# A nanobody against a charged helical surface

A lone tyrosine stands out at this site, an aromatic ring amid helices lined with acidic and basic side chains. It belongs to our target, a DUF5082 domain-containing protein from Clostridium.

Target sequence: MSHKSIMRQIRKYEKLKSETEEELKIYEKRLENLLAFKARFISGKEEFDYNINHRRVRAENVGSMSKHIKSGQAYCKGMLEDLTGEKYQMAVKNINSISESIEIVIKCLEEKIEDLKAQIAEYDRIIEDLYDELDRDDD

Starting nanobody: QVQLVESGGGLVQAGGSLRLSCAASGIKLRRADMAWYRQDPGKQRALVARIMLAGITYYDDSVKGRFTISRDNAKNTVHLQMNSLKPEDTAVYYCNAYLLRLRVDYWGQGTQVTVSS

Co-folded model of the target and the binder:
């Protein structure tokens, strides 16, 4: 194969490698952003759990202190139903669904990043083999 | 022993130009991806410009149109022409050679570029 033909192939694979590296940067940035979002989401979930637990304890204390007061008992019952009932259960379901979605997308991004890195490594091997061919022809 | 030696840094006024040079010994640059990186205090080195074996180039968005990377395989050198310099271009600039077969990076010692307003 001529030097011109070998050099043409090298330029072809360098272009493919460069395009793949640009794509890799995009996916790495997406993963970085998603990990930052996950950290904020975890902090928000911890705050939610803390606030719910704190309000449950407070409602139970009001209930204990007002055993003989109908308005205090009604308040405690209403608050505990809000903190343990349908609204709470839906909030937990939504939080879990978001958590699951975050993990699925992270895994997909990580897999894509590894595929792109493997493709870049393959292009490097091809380019080096072409340069080895070029150097053997000069000998 | 592989050695990369940068030169051409210094102090320049905003709007001015500098030409950085990187001379290599112990390797032939035609088998290497060559690049210029910059480093700000407390940060990781960041890619500024890159030139591949057959001449495909990349530039960071912040320097496109102002900086030009070139290589001279016969002289075993790589250059960075820096035009329209801005104070934010102030950094230590490093020459980098990446050998595809070995998957190894070699680095120069760095050259200071300082752009005054």
């Amino acid at each position: 194969m001529s030097h011109k033909s070998i050099m043409r192939q090298i330029r072809k694979y360098e272009k493919l490698k460069s395009e793949t590296e640009e794509e890799l940067k995009i996916y790495e940035k997406r993963l970085e952003n998603l990990l930052a979002f996950k950290a904020r989401f975890i902090s928000g979930k911890e705050e939610f759990d803390y606030n719910i637990n704190h309000r449950r304890v407070r409602a139970e204390n009001v209930g204990s202190m007002s055993k003989h007061i109908k308005s205090g008992q009604a308040y405690c019952k209403g608050m505990l139903e809000d903190l343990t009932g349908e609204k709470y259960q839906m909030a937990v379901k939504n939080i879990n669904s978001i958590s699951e979605s975050i993990e699925i997308v992270i895994k997909c991004l990580e897999e894509k990043i590894e595929d792109l890195k493997a493709q870049i490594a393959e292009y490097d091997r091809i380019i080096e083999d072409l340069y080895d061919e070029l150097d053997r022809d000069d000998d | 022993q592989v050695q990369l030696v940068e030169s051409g840094g210094g102090l320049v006024q905003a709007g001015g130009s500098l030409r950085l040079s990187c001379a290599a010994s112990g390797i032939k640059l035609r088998r290497a991806d060559m690049a210029w990186y910059r480093q700000d205090p407390g940060k990781q080195r960041a890619l500024v410009a890159r030139i591949m074996l057959a001449g495909i180039t990349y530039y960071d968005d912040s320097v496109k149109g102002r900086f030009t990377i070139s290589r001279d395989n016969a002289k075993n050198t790589v250059h960075l022409q820096m035009n329209s310099l801005k104070p934010e271009d102030t950094a230590v600039y490093y020459c980098n050679a990446y050998l595809l077969r070995l998957r190894v990076d070699y680095w120069g010692q760095g050259t200071q570029v300082t752009v005054s307003s």

Numbering runs sequentially along each chain, without an antibody numbering scheme. All the structures and binding effects we discuss are calculated, not measured.

The tyrosine is the target's Y131, flanked by the acids D124, E128, D132 and D135. The binder's CDR1 and CDR3 face this patch, while CDR2 lies along a more mixed stretch, from R11 to K25. Mutations always refer to the binder, and each variant is compared with the parent sequence, the leading design at that point.

## R31N

We begin in CDR1, where R31 lies against the target's Y131 and forms salt bridges with E128, D132 and D135. Asparagine here is predicted to weaken binding sharply. The variant cannot be placed reliably, perhaps because this design depends on the arginine's charge and reach.

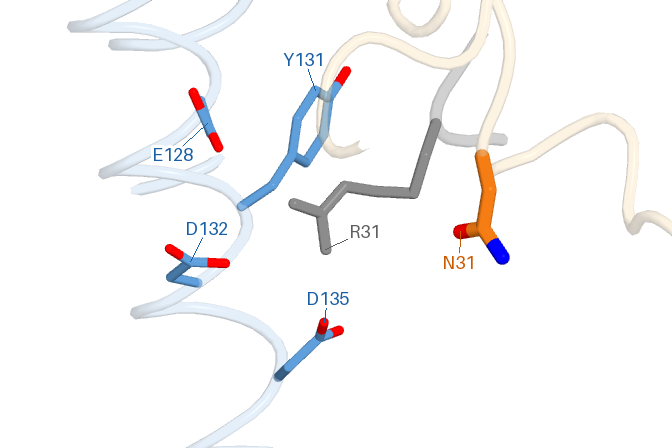
R31N near the target's E128, Y131, D132 and D135, with the old side chain gray, the new one orange and target residues blue. Here and below, any dashes link polar atoms that lie close in one sampled model; the text counts only contacts that most of the models share.

## L99D, L100Y, R101K and R103G

These mutations all fall in CDR3. L100 rests on the target's D124, I127 and E128, R101 pairs with E128 and D132, and L99 and R103 have no consistent partners. The set is strongly disfavored by the calculation, and no dependable complex emerges. Making the loop less positive beside an acidic patch may hurt, but we cannot single out a cause.

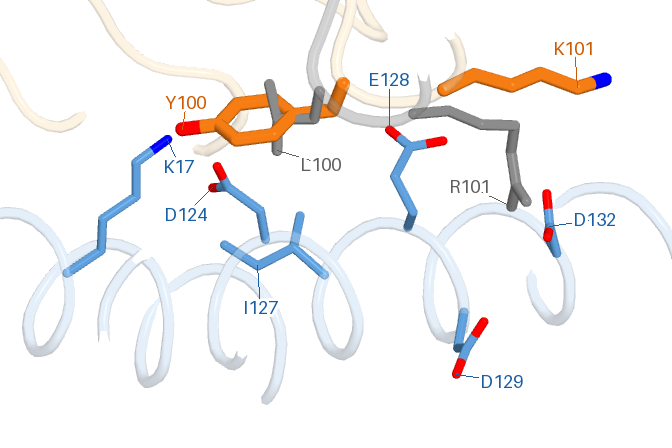
L100Y and R101K, overlaid on the earlier design's pose, near the target's D124, I127, E128 and D132.

## L100Y

Now L100Y comes alone, replacing the leucine that covers the target's D124, I127 and E128. Predicted affinity is far lower, and the pose is again uncertain. The larger ring may not fit with the surrounding loops as they stand.

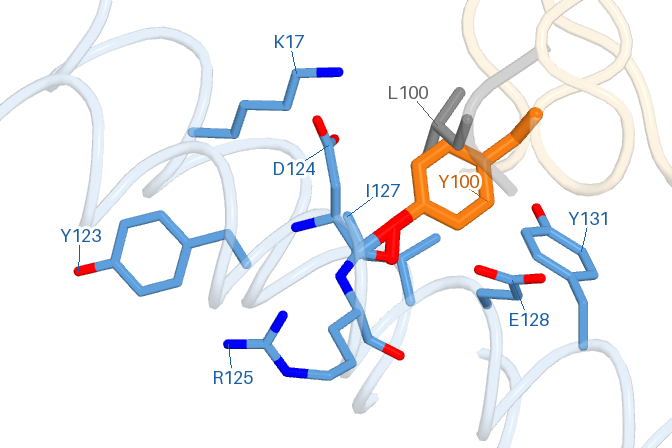
L100Y near the target's K17, D124, I127, E128 and Y131.

## L53G

In CDR2, L53 leans on the target's Y131 and makes a backbone hydrogen bond to E14. Removing its side chain is computed to be favorable, and L53G joins the parent sequence.

Glycine keeps the bond to E14. The binder's R30 gains a backbone hydrogen bond to Y131, M52 reaches S18, and I56 reaches R11. Like-charge encounters between binder D33 and target E14, and between binder R50 and target K17, disappear. Shedding bulk probably lets the loops settle more comfortably.

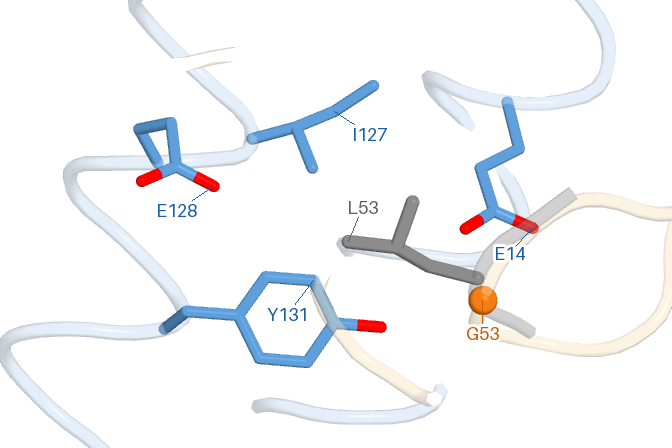
L53G near the target's E14, I127, E128 and Y131.

## A54F

Next door, A54 nestles against the target's I10 and R11, with backbone hydrogen bonds to R11 and E14. Phenylalanine is expected to reduce affinity greatly. It keeps those interactions and adds M7 and Y131, while the binder's I56 loses R11. The contacts alone do not explain such a drop, though crowding is plausible.

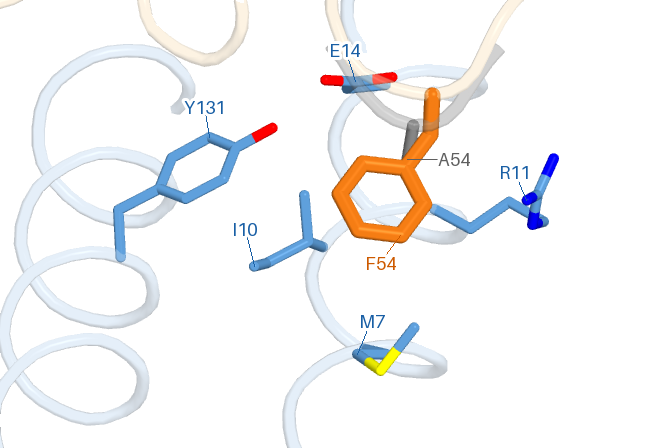
A54F near the target's M7, I10, R11, E14 and Y131.

## A54R

The same alanine, tucked beside the target's I10, R11 and E14, now becomes arginine. This is computed to be highly unfavorable, leaving no trustworthy pose. Repulsion from R11 could contribute, but size is the simpler inference, since it also covers phenylalanine.

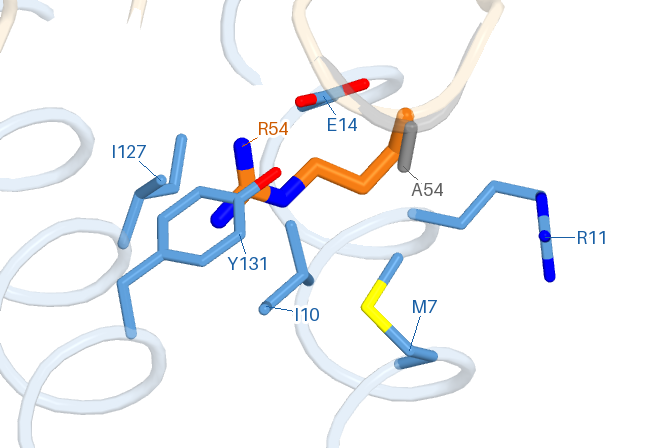
A54R, overlaid on the earlier design's pose, near the target's M7, I10, R11 and E14.

## R31W

We return to R31, which touches the target's Y131 and bridges E128, D132 and D135, and put in tryptophan. Predicted affinity falls steeply. The ring meets Y131 and L134, but the position's salt bridges vanish, as does the one from binder R101 to E128. Nonpolar contact seems a poor substitute for polar partnership with these acids.

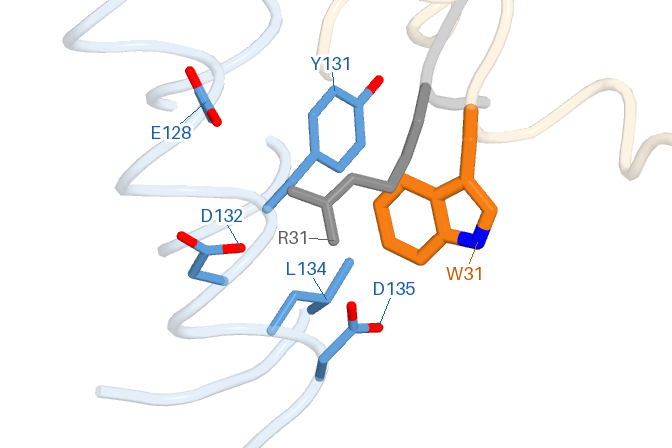
R31W near the target's E128, Y131, D132, L134 and D135.

## G55D

G55, in CDR2, only grazes the target's E14. Aspartate is heavily disfavored by the calculation, and the binder finds no convincing placement. A carboxylate may repel E14, or the turn may need glycine's backbone freedom.

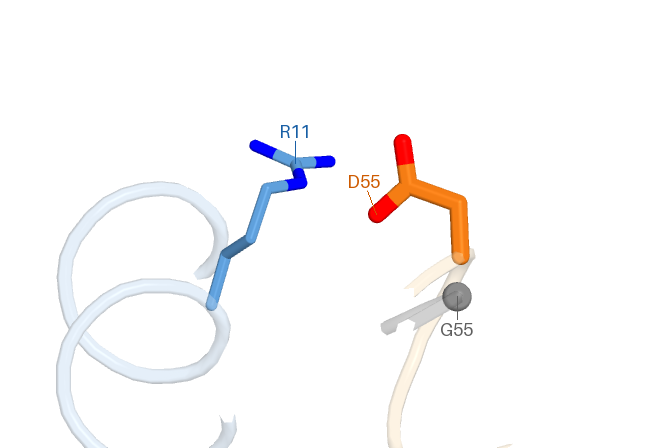
G55D, overlaid on the earlier design's pose, near the target's R11.

## R30E, A54I, R101F and R103D

This variant alters every CDR. R30 contacts the target's Y131, A54 fits against I10 and R11, R101 bridges E128 and D132, and R103 brushes A121. Together the mutations are predicted to weaken binding severely, with no reliable geometry to inspect. Losing arginines and adding acids opposite an acidic patch could be responsible, as could the bulk at position 54.

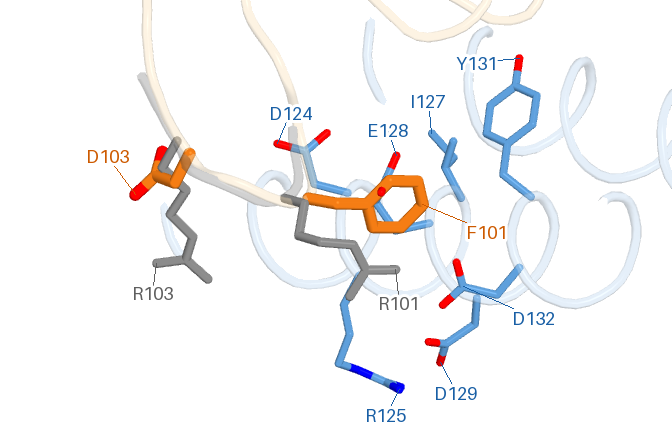
R101F and R103D, overlaid on the earlier design's pose, near the target's D124, E128, D129 and D132.

## G53P

G53 offers just its backbone hydrogen bond to the target's E14. With proline, predicted affinity is essentially unchanged, and the parent sequence keeps glycine. Proline lacks a backbone NH and loses that bond, but it touches Y131, while the binder's R101 gains a salt bridge to D129. Gains and losses appear to cancel, suggesting some room for a compact residue.

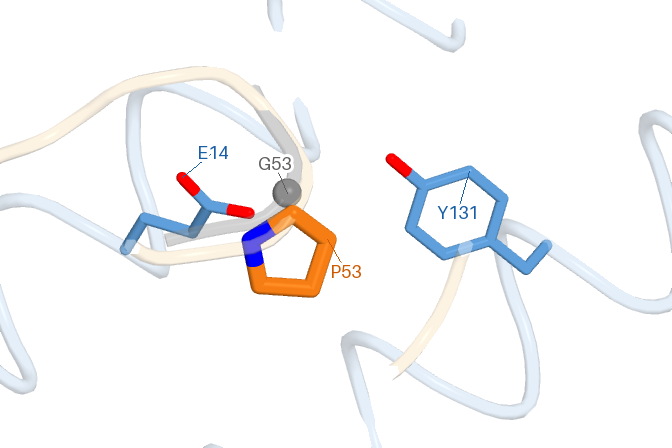
G53P near the target's E14 and Y131.

## R30P, G53S, I56N and L100M

Here R30 meets the target's Y131, G53 bonds to E14, I56 lies across R11, E14 and K15, and L100 covers D124, I127 and E128. Replacing them all is expected to reduce affinity drastically. No credible pose results, and with both sides of the site disturbed, the cause stays open.

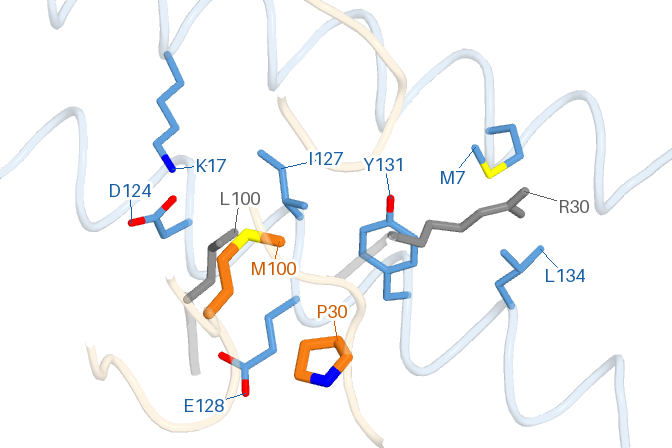
L100M and R30P near the target's D124, I127, E128, Y131 and L134.

## I56G

This mutation strips away the isoleucine lying across the target's R11, E14 and K15. It is computed to be unfavorable. Glycine only skims E14, and backbone hydrogen bonds from binder R30 to Y131 and binder A54 to R11 are lost. Long charged side chains have hydrocarbon stems, and isoleucine probably steadies the loop by resting on them.

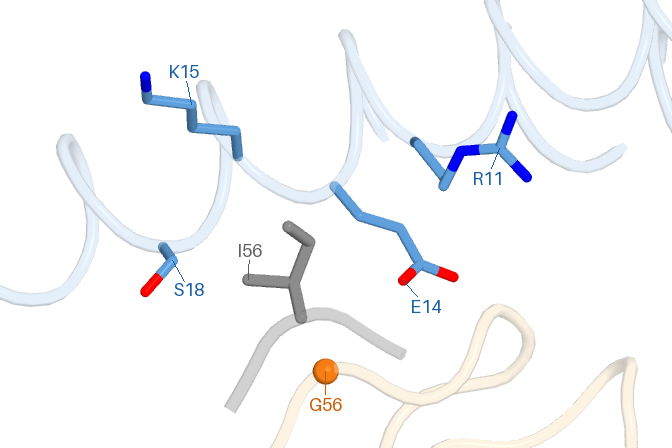
I56G near the target's R11, E14, K15 and S18.

## L29F, R31N, M52G and L100Y

L29, in CDR1, has no lasting target contact. R31 engages the target's Y131 and nearby acids, M52 lies along E14, K17 and S18, and L100 covers D124, I127 and E128. The combination is predicted to strengthen binding, and all four mutations enter the parent sequence.

Y100 keeps leucine's contacts, adds Y131 and hydrogen-bonds to K17, linking both sides of the site. N31 touches Y131 and hydrogen-bonds to D135, and the binder's K28 gains a salt bridge to D138. F29 makes no steady contact, G52 hardly reaches E14, and the like-charge encounters at binder D33 and R50 return.

Recall that R31N and L100Y were each strongly disfavored alone, before L53G. Glycines at 52 and 53 may make room for a different fit, but no variant isolates the responsible change.

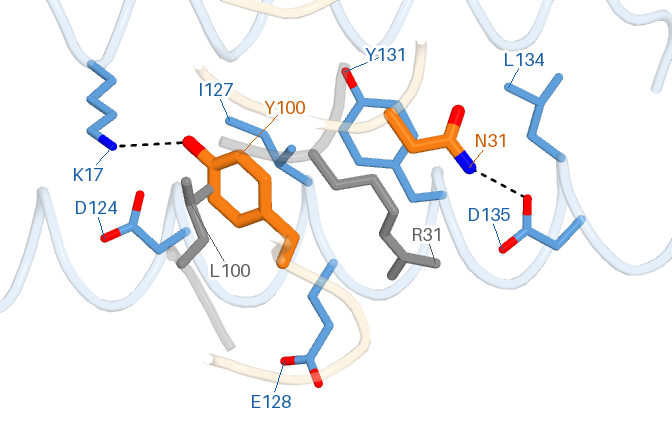
L100Y and R31N near the target's K17, I127, E128, Y131 and D135.

## N31V, R50K, Y58V and Y100P

N31 bonds to the target's D135 and Y100 to K17. In CDR2, R50 pairs with E21, and Y58 stretches along S18, E21, E22 and K25. With these replaced, predicted affinity is much lower.

K50 keeps its salt bridge, but V31 retains only Y131, P100 only D124, and V58 scarcely reaches the helix. Backbone hydrogen bonds from binder T57 to S18 and binder Y59 to K25 also go. Losing both tyrosines' broad coverage is a likely contributor.

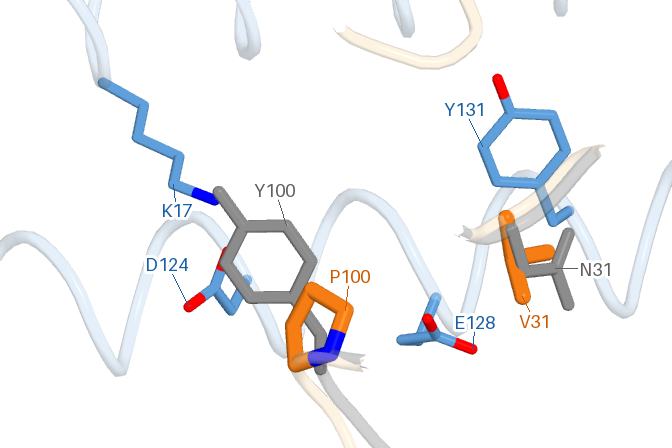
Y100P and N31V near the target's K17, D124, E128 and Y131, with the old binder overlaid on the new pose.

## T57G, Y58R, Y100P and R101Q

T57 bonds through its backbone to the target's S18, Y58 covers S18 through K25, Y100 spans K17 to Y131, and R101 now bridges D132 and D135. The calculation strongly disfavors this variant and settles on no clear pose. Both tyrosines are again missing, along with a positive charge at the acidic patch, and we cannot separate their effects.

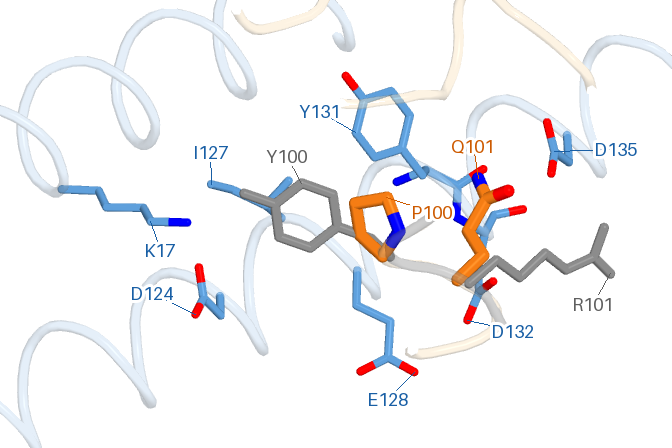
Y100P and R101Q, overlaid on the earlier design's pose, near the target's K17, Y131, D132 and D135.

## G52L, G53P, Y58N and L102S

G52 and G53 sit by the target's E14, Y58 lines the helix around E21, and L102 in CDR3 has no stable partner. These mutations are expected to reduce affinity by a wide margin, and the pose is unresolved. Proline at 53 was neutral in an earlier background, so renewed bulk at 52 or the lost ring at 58 seems more suspect.

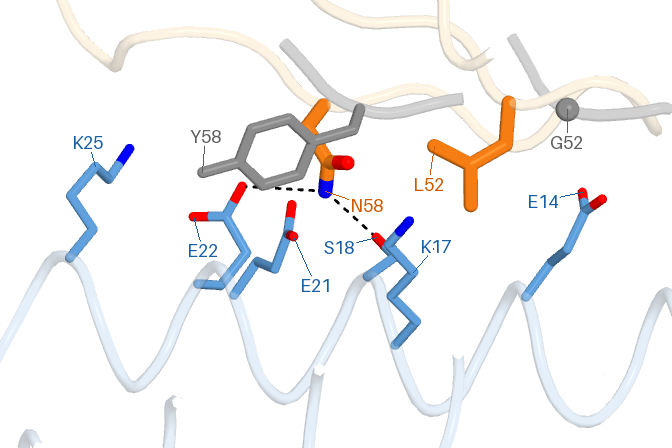
Y58N and G52L near the target's E14, K17, S18, E21, E22 and K25.

## What this target wants

The best design carries L29F, R31N, M52G, L53G and L100Y. Its predicted affinity is far higher than the starting nanobody's, with moderate confidence in the modelled interface.

Final sequence: QVQLVESGGGLVQAGGSLRLSCAASGIKFRNADMAWYRQDPGKQRALVARIGGAGITYYDDSVKGRFTISRDNAKNTVHLQMNSLKPEDTAVYYCNAYLYRLRVDYWGQGTQVTVSS

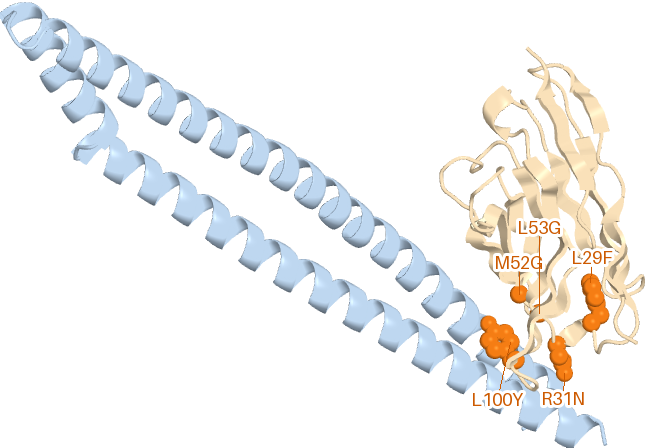
The final complex, with the target pale blue, the binder pale orange and side chains that differ from the start as orange spheres.

The predictions favor a compact CDR2 turn, with glycines at 52, 53 and 55 and alanine at 54, whose backbone can hydrogen-bond to the target's R11 and E14. Beside it, they favor broader side chains lying along the helix: I56 and, on less direct evidence, Y58.

Around the target's Y131, they favor tyrosine at 100 and asparagine at 31, though only in the company of the other retained mutations. Positive side chains at binder positions 28, 101 and 103 meet the acids from E128 to D138, while R50 pairs with E21.

The calculations argue against bulk at 54, aspartate at 55, glycine at 56 and tryptophan at 31, and more tentatively against draining positive charge from CDR3. Above all, they suggest judging each side chain together with its neighbors, since a mutation disfavored alone can belong to a favored combination.